# Editing a nanobody against an alpha-L-rhamnosidase C-terminal domain protein

The starting design is a 126-residue nanobody (VHH) that lays its CDR2 and CDR3 loops against the strands of its target, an alpha-L-rhamnosidase C-terminal domain-containing protein from Companilactobacillus kimchii. Every structure and every statement about binding here comes from prediction, not measurement.

Target sequence: MVENIGGLSPIDPGYRKFKVVIPNDSRFSSSKLNYQSSNGLIKVNWKRVADKLMVQIHVPFNTTAQLIIKRKIKELGSGDYEFNV

Starting design: QVQLVESGGGLVQAGGSLRLSCAASGRTFSDYGFGWFRQAQGKEREFVATISLFDGRPYYTNSVKGRFTISRDDATNTVYLQMNSLKPEDTAIYYCAAFPASDIVPISDEGDYDYWGQGTQVTVSS

Predicted starting complex, target first:
Amino acid sequence: MVENIGGLSPIDPGYRKFKVVIPNDSRFSSSKLNYQSSNGLIKVNWKRVADKLMVQIHVPFNTTAQLIIKRKIKELGSGDYEFNV
Amino acid sequence: QVQLVESGGGLVQAGGSLRLSCAASGRTFSDYGFGWFRQAQGKEREFVATISLFDGRPYYTNSVKGRFTISRDDATNTVYLQMNSLKPEDTAIYYCAAFPASDIVPISDEGDYDYWGQGTQVTVSS
Repeated sequence: MVENIGGLSPIDPGYRKFKVVIPNDSRFSSSKLNYQSSNGLIKVNWKRVADKLMVQIHVPFNTTAQLIIKRKIKELGSGDYEFNV
Repeated sequence: QVQLVESGGGLVQAGGSLRLSCAASGRTFSDYGFGWFRQAQGKEREFVATISLFDGRPYYTNSVKGRFTISRDDATNTVYLQMNSLKPEDTAIYYCAAFPASDIVPISDEGDYDYWGQGTQVTVSS
């Protein structure tokens, strides 16, 4: 069974490497996800404000995220990220 | 591009207060994230504070929590750092810095801020 929680899914066991899909569907206005993996807390929050999609992501220490947003793929090392698209 | 100019630094007694200002010109806050960094003599530059692009919540390094307050004024495109209860270890050059809000970069790492002011000296005497 493939685990997919709000656009979050593992690539490596324990979410050492994981995938984050931010939906490109205007019917959804926001999402707040905190997931405690065996390798640390993953935070994925986003919201639409006017014509911008605002995103906040926490990638745990010694983990890597593959972010998929608006048909773009970006690899993120550990850290805290905030950006608009 | 954005241009950043800090002001408000100076000499102050321990326990005193200063308010730093960072005037941003060119583009406004809606295009950038902002942070304050500081560098003491002989030390690496360190993160001090930022305002979340996401929810407007402030973030601080642990050594300044409860004493420093970051804020912004959209009408004047200015970011402030109110520094209360100053200690001699707060002595440093303080820098305002910015990164494009469209960049997907870590917000607490100085290496990811693209635009920097000239810095303003804060000296806290004991």

Numbering is sequential along each chain and follows no antibody scheme. In CDR2, binder F54 rests on target N45, W46, K47, M54, V55 and Q56. Binder S52 and L53 hydrogen-bond to target E82, and binder Y59 to target Q56. In CDR3, binder A101 and I107 pair backbones with target N84 and D80, respectively. Between them, binder I104 sits against target L67, K74, L76 and F83, and binder P106 against target Y81.

Each round edits the parent sequence, the best design so far, and is compared with it. All edits are in the binder.

## Round 1: F99Y

F99Y leaves the nanobody a stronger predicted binder. In CDR3, F99 only grazes target E82, whereas tyrosine hydrogen-bonds to that residue's backbone. The added hydroxyl probably explains the gain, even though binder A101 stops packing against target N84. The edit is carried forward.

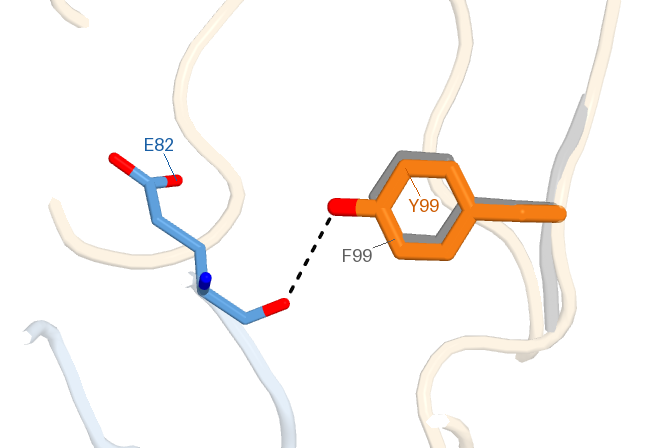
F99Y beside target E82, with the old side chain gray, the new one orange and the target residue blue. Here and below, any dashes link polar atoms that lie close in one sampled model; a bond that most other predictions lack is treated as absent in the text.

## Round 2: F54N+A101V+D103G

With F54N+A101V+D103G, the modelled complex seems far more loosely bound. In the parent sequence, binder F54 covers the patch around target W46 and M54, A101 pairs with target N84, and D103 skims target E82 and F83. The variant cannot be placed reliably. Losing the aromatic ring is a plausible cause, but the edits cannot be separated, and all are dropped.

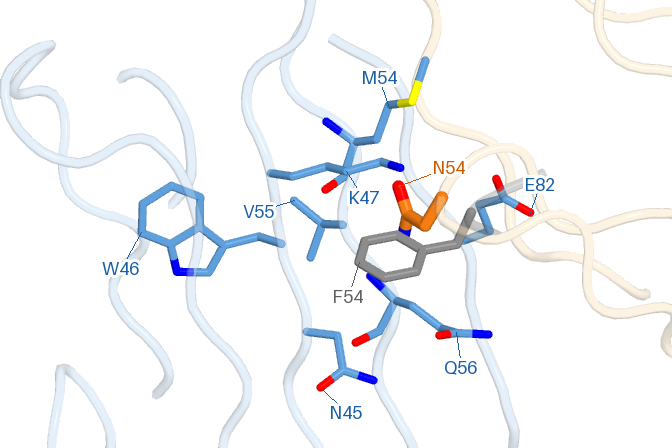
F54N with target N45, W46, K47, M54, V55, Q56 and E82.

## Round 3: Y99F+S102T+I104K

Y99F+S102T+I104K is predicted to underperform the parent sequence by a wide margin, and no dependable pose emerges. Y99F removes the hydroxyl that reaches target E82, while I104K puts a charge where isoleucine meets target L67, K74 and F83. Either could hurt. Binder S102 only brushes target N84, though its edit may also contribute.

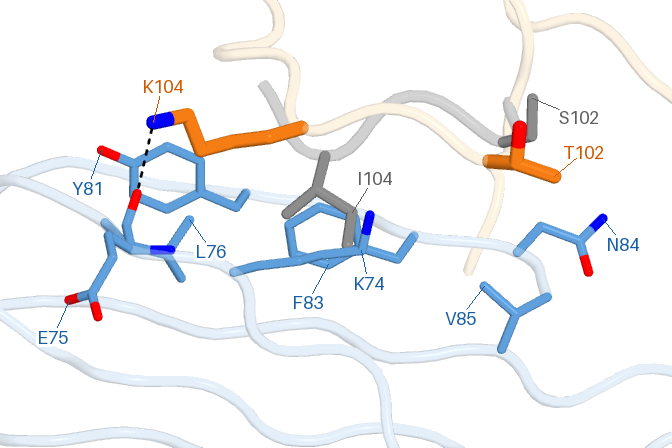
I104K and S102T with target K74, E75, L76, Y81, F83, N84 and V85.

## Round 4: L53A+I104V

In silico, L53A+I104V should sharply lower affinity for the target. Both edits shorten hydrophobic side chains, one lying against target E82 and the other against target L67, K74 and F83. The smaller residues may leave gaps, but the variant's placement is too uncertain to show this.

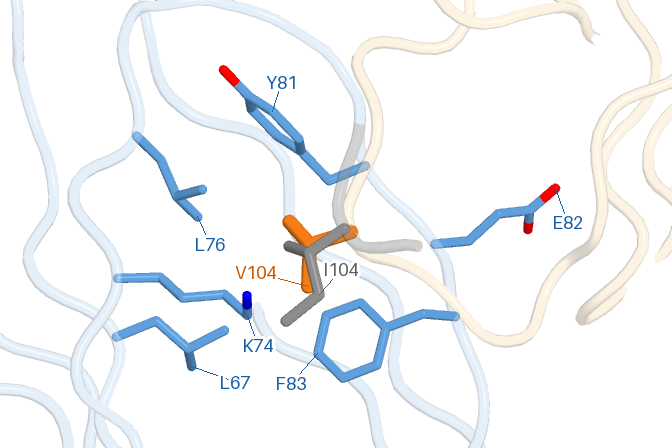
I104V with target L67, K74, L76, Y81, E82 and F83.

## Round 5: D103T

D103T leaves the design a weaker binder in the prediction. Binder D103 makes only glancing contact with target E82 and F83, and the threonine variant has no trustworthy pose. The contacts do not explain the loss, and the parent sequence stands.

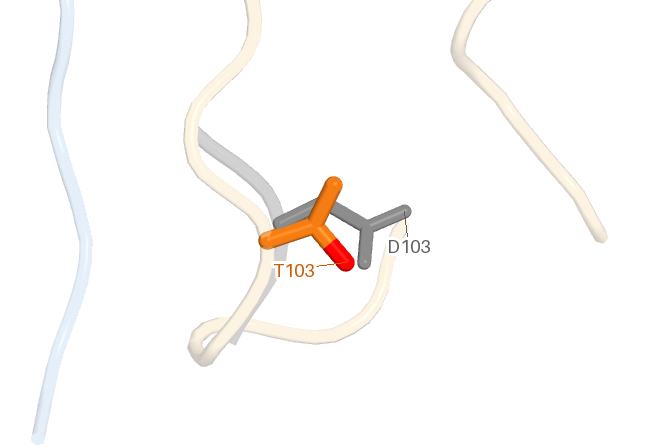
D103T, with no target residue close enough to draw.

## Round 6: D31P+D103E

With D31P+D103E, the computed complex seems much more loosely bound, and its arrangement is unclear. Both positions are peripheral: binder D31 in CDR1 just reaches target K52, and D103 skims target E82 and F83. Proline restricts the backbone, so an altered loop shape is one possible cause.

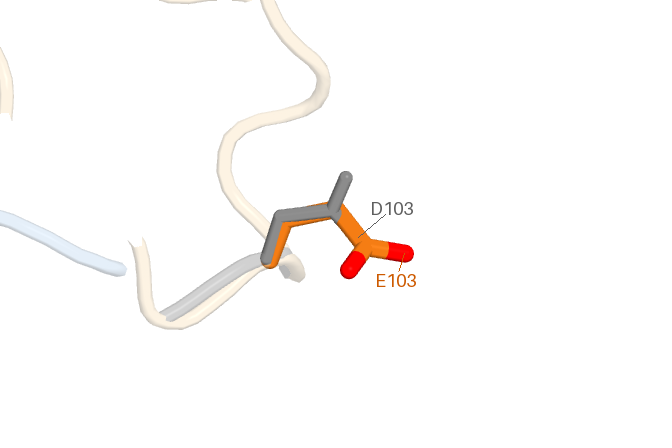
D103E, with no target residue within drawing range.

## Round 7: P106Y+I107K

Set against the parent sequence, P106Y+I107K is predicted to fall far short. Binder P106 normally rests on target Y81, while I107 pairs with the backbone of target D80 and lies along D80, Y81 and E82. The variant has no reliable placement. Replacing a rigid proline and a branched hydrophobic residue together may unsettle this pairing.

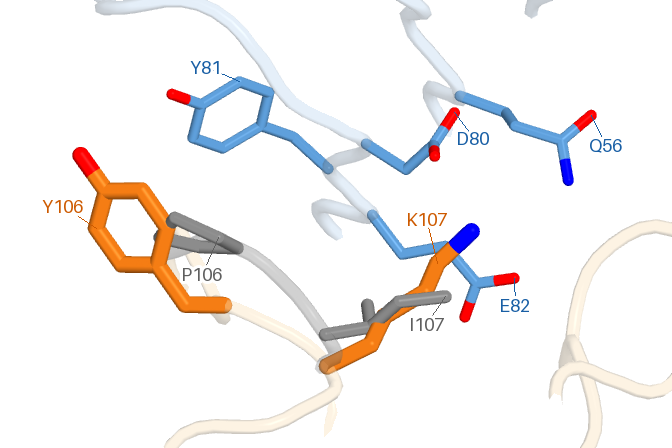
I107K and P106Y with target Q56, D80, Y81 and E82.

## Round 8: F54T

In silico, F54T should greatly lower affinity. This edit isolates binder F54, which spreads across target N45 to K47 and M54 to Q56. The variant yields no convincing pose. Threonine is small and polar, and probably cannot cover the surface that the flat ring buries across these strands.

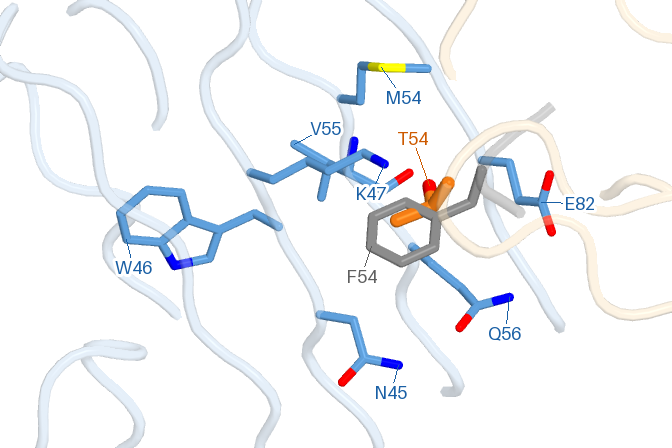
F54T with target N45, W46, K47, M54, V55, Q56 and E82.

## Round 9: D55S+Y59W+I107E

D55S+Y59W+I107E leaves a far weaker predicted binder, with no settled pose. Binder D55 has no lasting target contact, but Y59 hydrogen-bonds to target Q56 and E82, and tryptophan lacks its hydroxyl. I107E also brings a negative charge next to target D80 and E82. Lost hydrogen bonds and repulsion are both plausible causes.

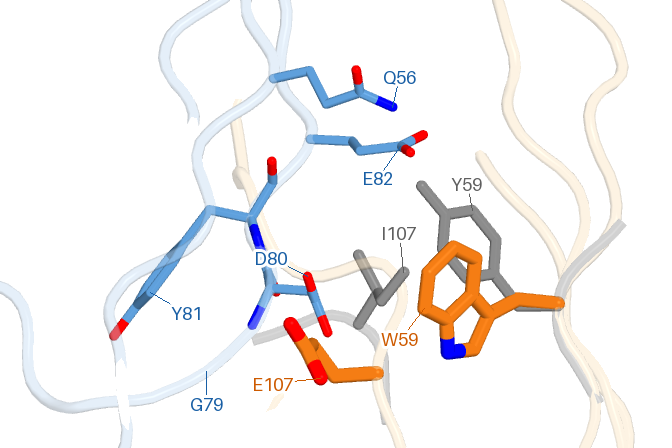
I107E and Y59W, laid onto the earlier design's pose, with target Q56, G79, D80, Y81 and E82.

## Round 10: F54R+S102P

With F54R+S102P, the modelled complex seems far less tightly bound. A flexible, charged arginine replaces the ring that lies on target K47 and its neighbours, and proline constrains CDR3 where serine brushes target N84. The variant's contacts cannot be read with confidence. The result agrees with round 8, although the proline may share the blame.

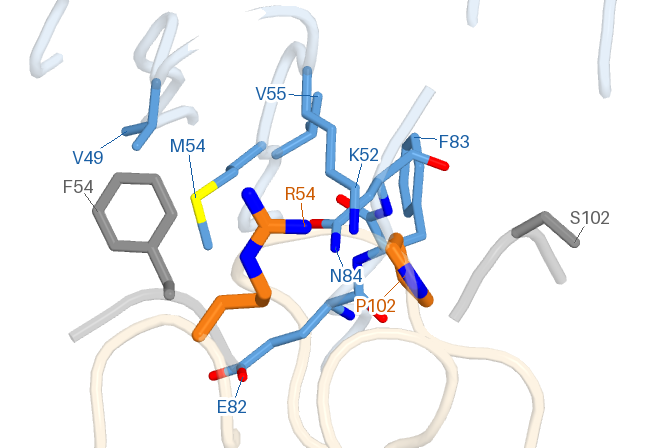
F54R and S102P, laid onto the earlier design's pose, with target V49, K52, M54, V55, E82, F83 and N84.

## Round 11: F54Y+I104P

F54Y+I104P trails the parent sequence by a long way in predicted binding, and its position on the target is unresolved. Tyrosine keeps the ring at binder position 54 but adds a hydroxyl that may not fit. Proline could bend CDR3 and give up isoleucine's packing against target L67, K74 and F83. The effect of tyrosine alone remains unknown.

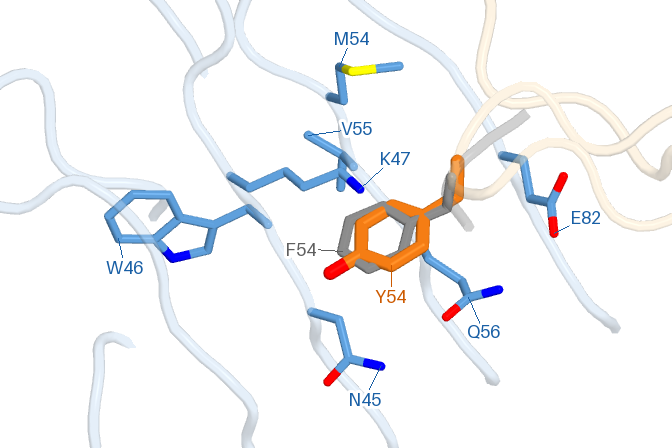
F54Y with target N45, W46, K47, M54, V55, Q56 and E82.

## Round 12: T28S

In silico, T28S should not appreciably alter affinity. Neither threonine nor serine at this CDR1 position keeps contact with the target, so the lost methyl group probably matters little. The parent sequence still carries only F99Y.

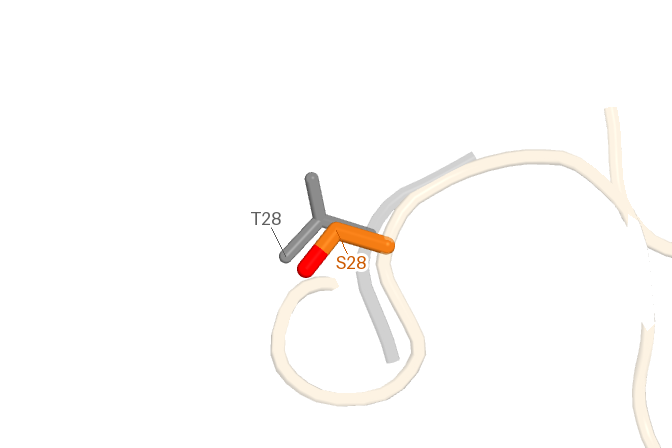
T28S, with no target residue near enough to show.

## Round 13: D55E+R57K+P106R

D55E+R57K+P106R leaves the nanobody a far stronger predicted binder. The longer E55 reaches target K47, where D55 had no steady partner. Binder R106 keeps proline's contact with target Y81 and adds a hydrogen bond to the backbone of target S78. Binder K57, like the arginine before it, sits near the like charge of target K43.

Elsewhere, binder F54 gains packing and Y99 a hydrogen bond with target E82, and I104 meets target Y81. Binder L53 stops packing against target E82, and F54 loses target V55 and its backbone hydrogen bond with target K47. Longer reach at positions 55 and 106 may drive the gain, but no edit is isolated. All three are carried forward.

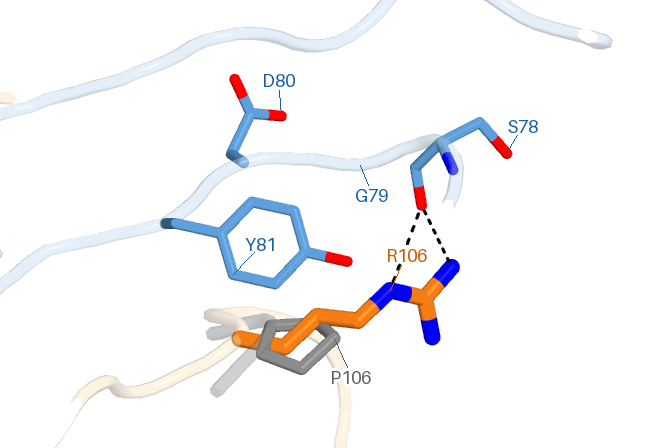
P106R with target S78, G79, D80 and Y81.

## Round 14: L53F+A101E+I107L

With L53F+A101E+I107L, the predicted complex seems more loosely bound. Each edit adds contacts: F53 with target M54 and E82, L107 with target E82, and E101 with target N84 and, through a salt bridge, K52. However, binder V105 loses its backbone pairing with target E82, F54 leaves E82, and I104 leaves target Y81. Disturbing the existing fit may cost more than the new contacts return, and the edits are dropped.

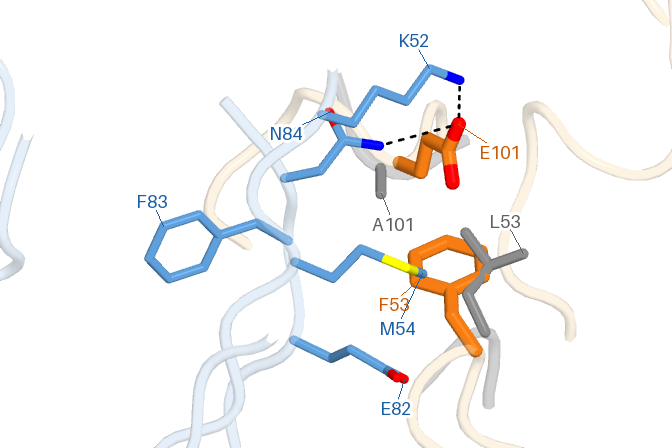
A101E and L53F with target K52, M54, E82, F83 and N84.

## Round 15: P100N

P100N is predicted to outperform the parent sequence. Binder P100 has no steady target contact, and asparagine only grazes target N84, which hardly explains the gain. Removing proline's constraint may let CDR3 settle more easily. The edit is kept.

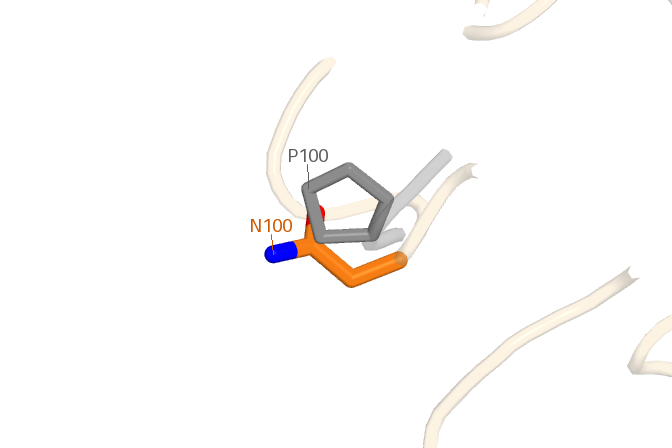
P100N, with no target residue close enough to draw.

## Round 16: S52N

In silico, S52N should leave affinity about the same. Asparagine keeps serine's hydrogen bond to target E82 and also packs against it. Binder L53 gains target M54, and F54 regains target V55 and the backbone hydrogen bond with K47. Meanwhile, binder E55 loses a salt bridge to target K47, and I107 loses target E82. These changes appear to cancel, and the edit is not kept.

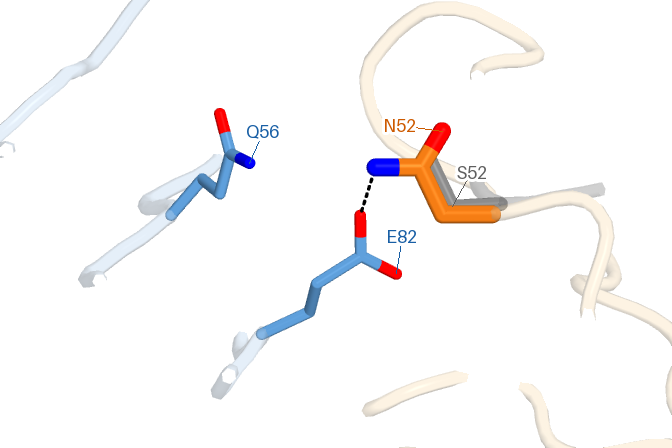
S52N with target Q56 and E82.

## Round 17: S52G+D103T

S52G+D103T leaves the design a stronger binder by prediction. Glycine gives up the hydrogen bond to target E82, but binder L53, K57 and Y59 gain packing against target M54, Q56 and E82, respectively. Removing the side chain may let CDR2 sit closer.

Binder T103 skims target E82 and F83, as aspartate does. D103T alone is unfavorable in round 5, which points toward S52G, but the parent sequence has since changed, so the credit is uncertain. Both edits are carried forward.

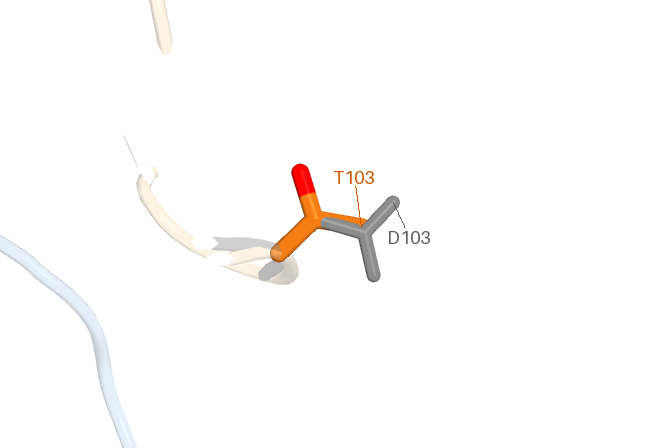
D103T, with no target residue within drawing range.

## Round 18: Y99I

With Y99I, the modelled complex seems far more loosely bound. Binder Y99 hydrogen-bonds to target E82 and lies against it, whereas isoleucine holds no steady contact. Binder L53 and K57 also lose their packing with target M54 and Q56. Together with round 1, this suggests that the position needs tyrosine's reach and hydroxyl, and Y99 stays.

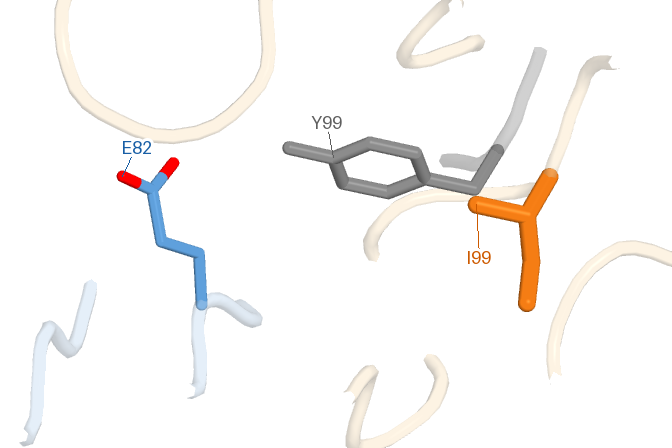
Y99I with target E82.

## Round 19: N100T

N100T roughly matches the parent sequence in predicted binding. Threonine brushes target N84 just as asparagine does, so either small polar residue seems acceptable here. N100 stays.

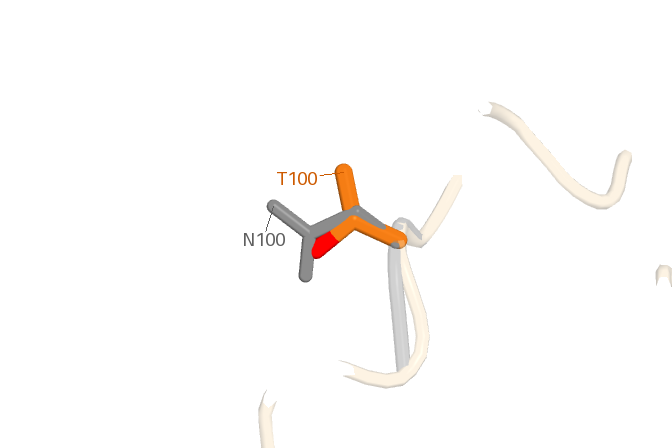
N100T, with no target residue near enough to show.

## The best design and what the predictions favor

The best design comes from round 17 and carries S52G+D55E+R57K+F99Y+P100N+D103T+P106R. It is predicted to bind far more strongly than the starting design, with a confidently modelled interface.

Final sequence: QVQLVESGGGLVQAGGSLRLSCAASGRTFSDYGFGWFRQAQGKEREFVATIGLFEGKPYYTNSVKGRFTISRDDATNTVYLQMNSLKPEDTAIYYCAAYNASTIVRISDEGDYDYWGQGTQVTVSS

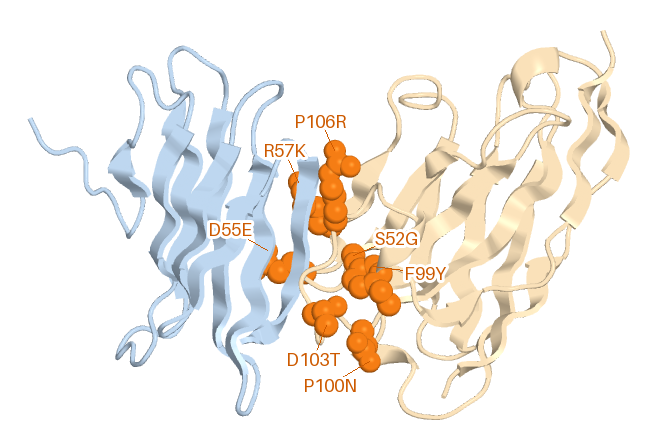
The whole final complex, with the target pale blue, the binder pale orange and the side chains that differ from the start as orange spheres.

The predictions favor a CDR3 that runs along a target strand, with binder A101, V105 and I107 pairing backbones with target N84, E82 and D80. Hydrophobic I104 supports this by lying against target K74, Y81 and F83. The clearest side-chain preferences are phenylalanine at binder position 54, covering the patch around target W46 and M54, and tyrosine at 99. Binder Y99 and Y59 both hydrogen-bond to target E82, where the two loops converge.

Long charged residues appear to suit the margins: binder E55 forms salt bridges with target K32 and K47, and R106 reaches the backbone of target S78. These residues, like glycine at binder position 52, are supported only by combined edits. At binder position 100, a small polar residue is favored over proline.

The predictions argue against a small polar residue at 54 and against replacing tyrosine at 99. Combined edits also caution against shrinking or charging I104, putting a charge at 107, and adding side-chain contacts at the expense of the backbone pairing.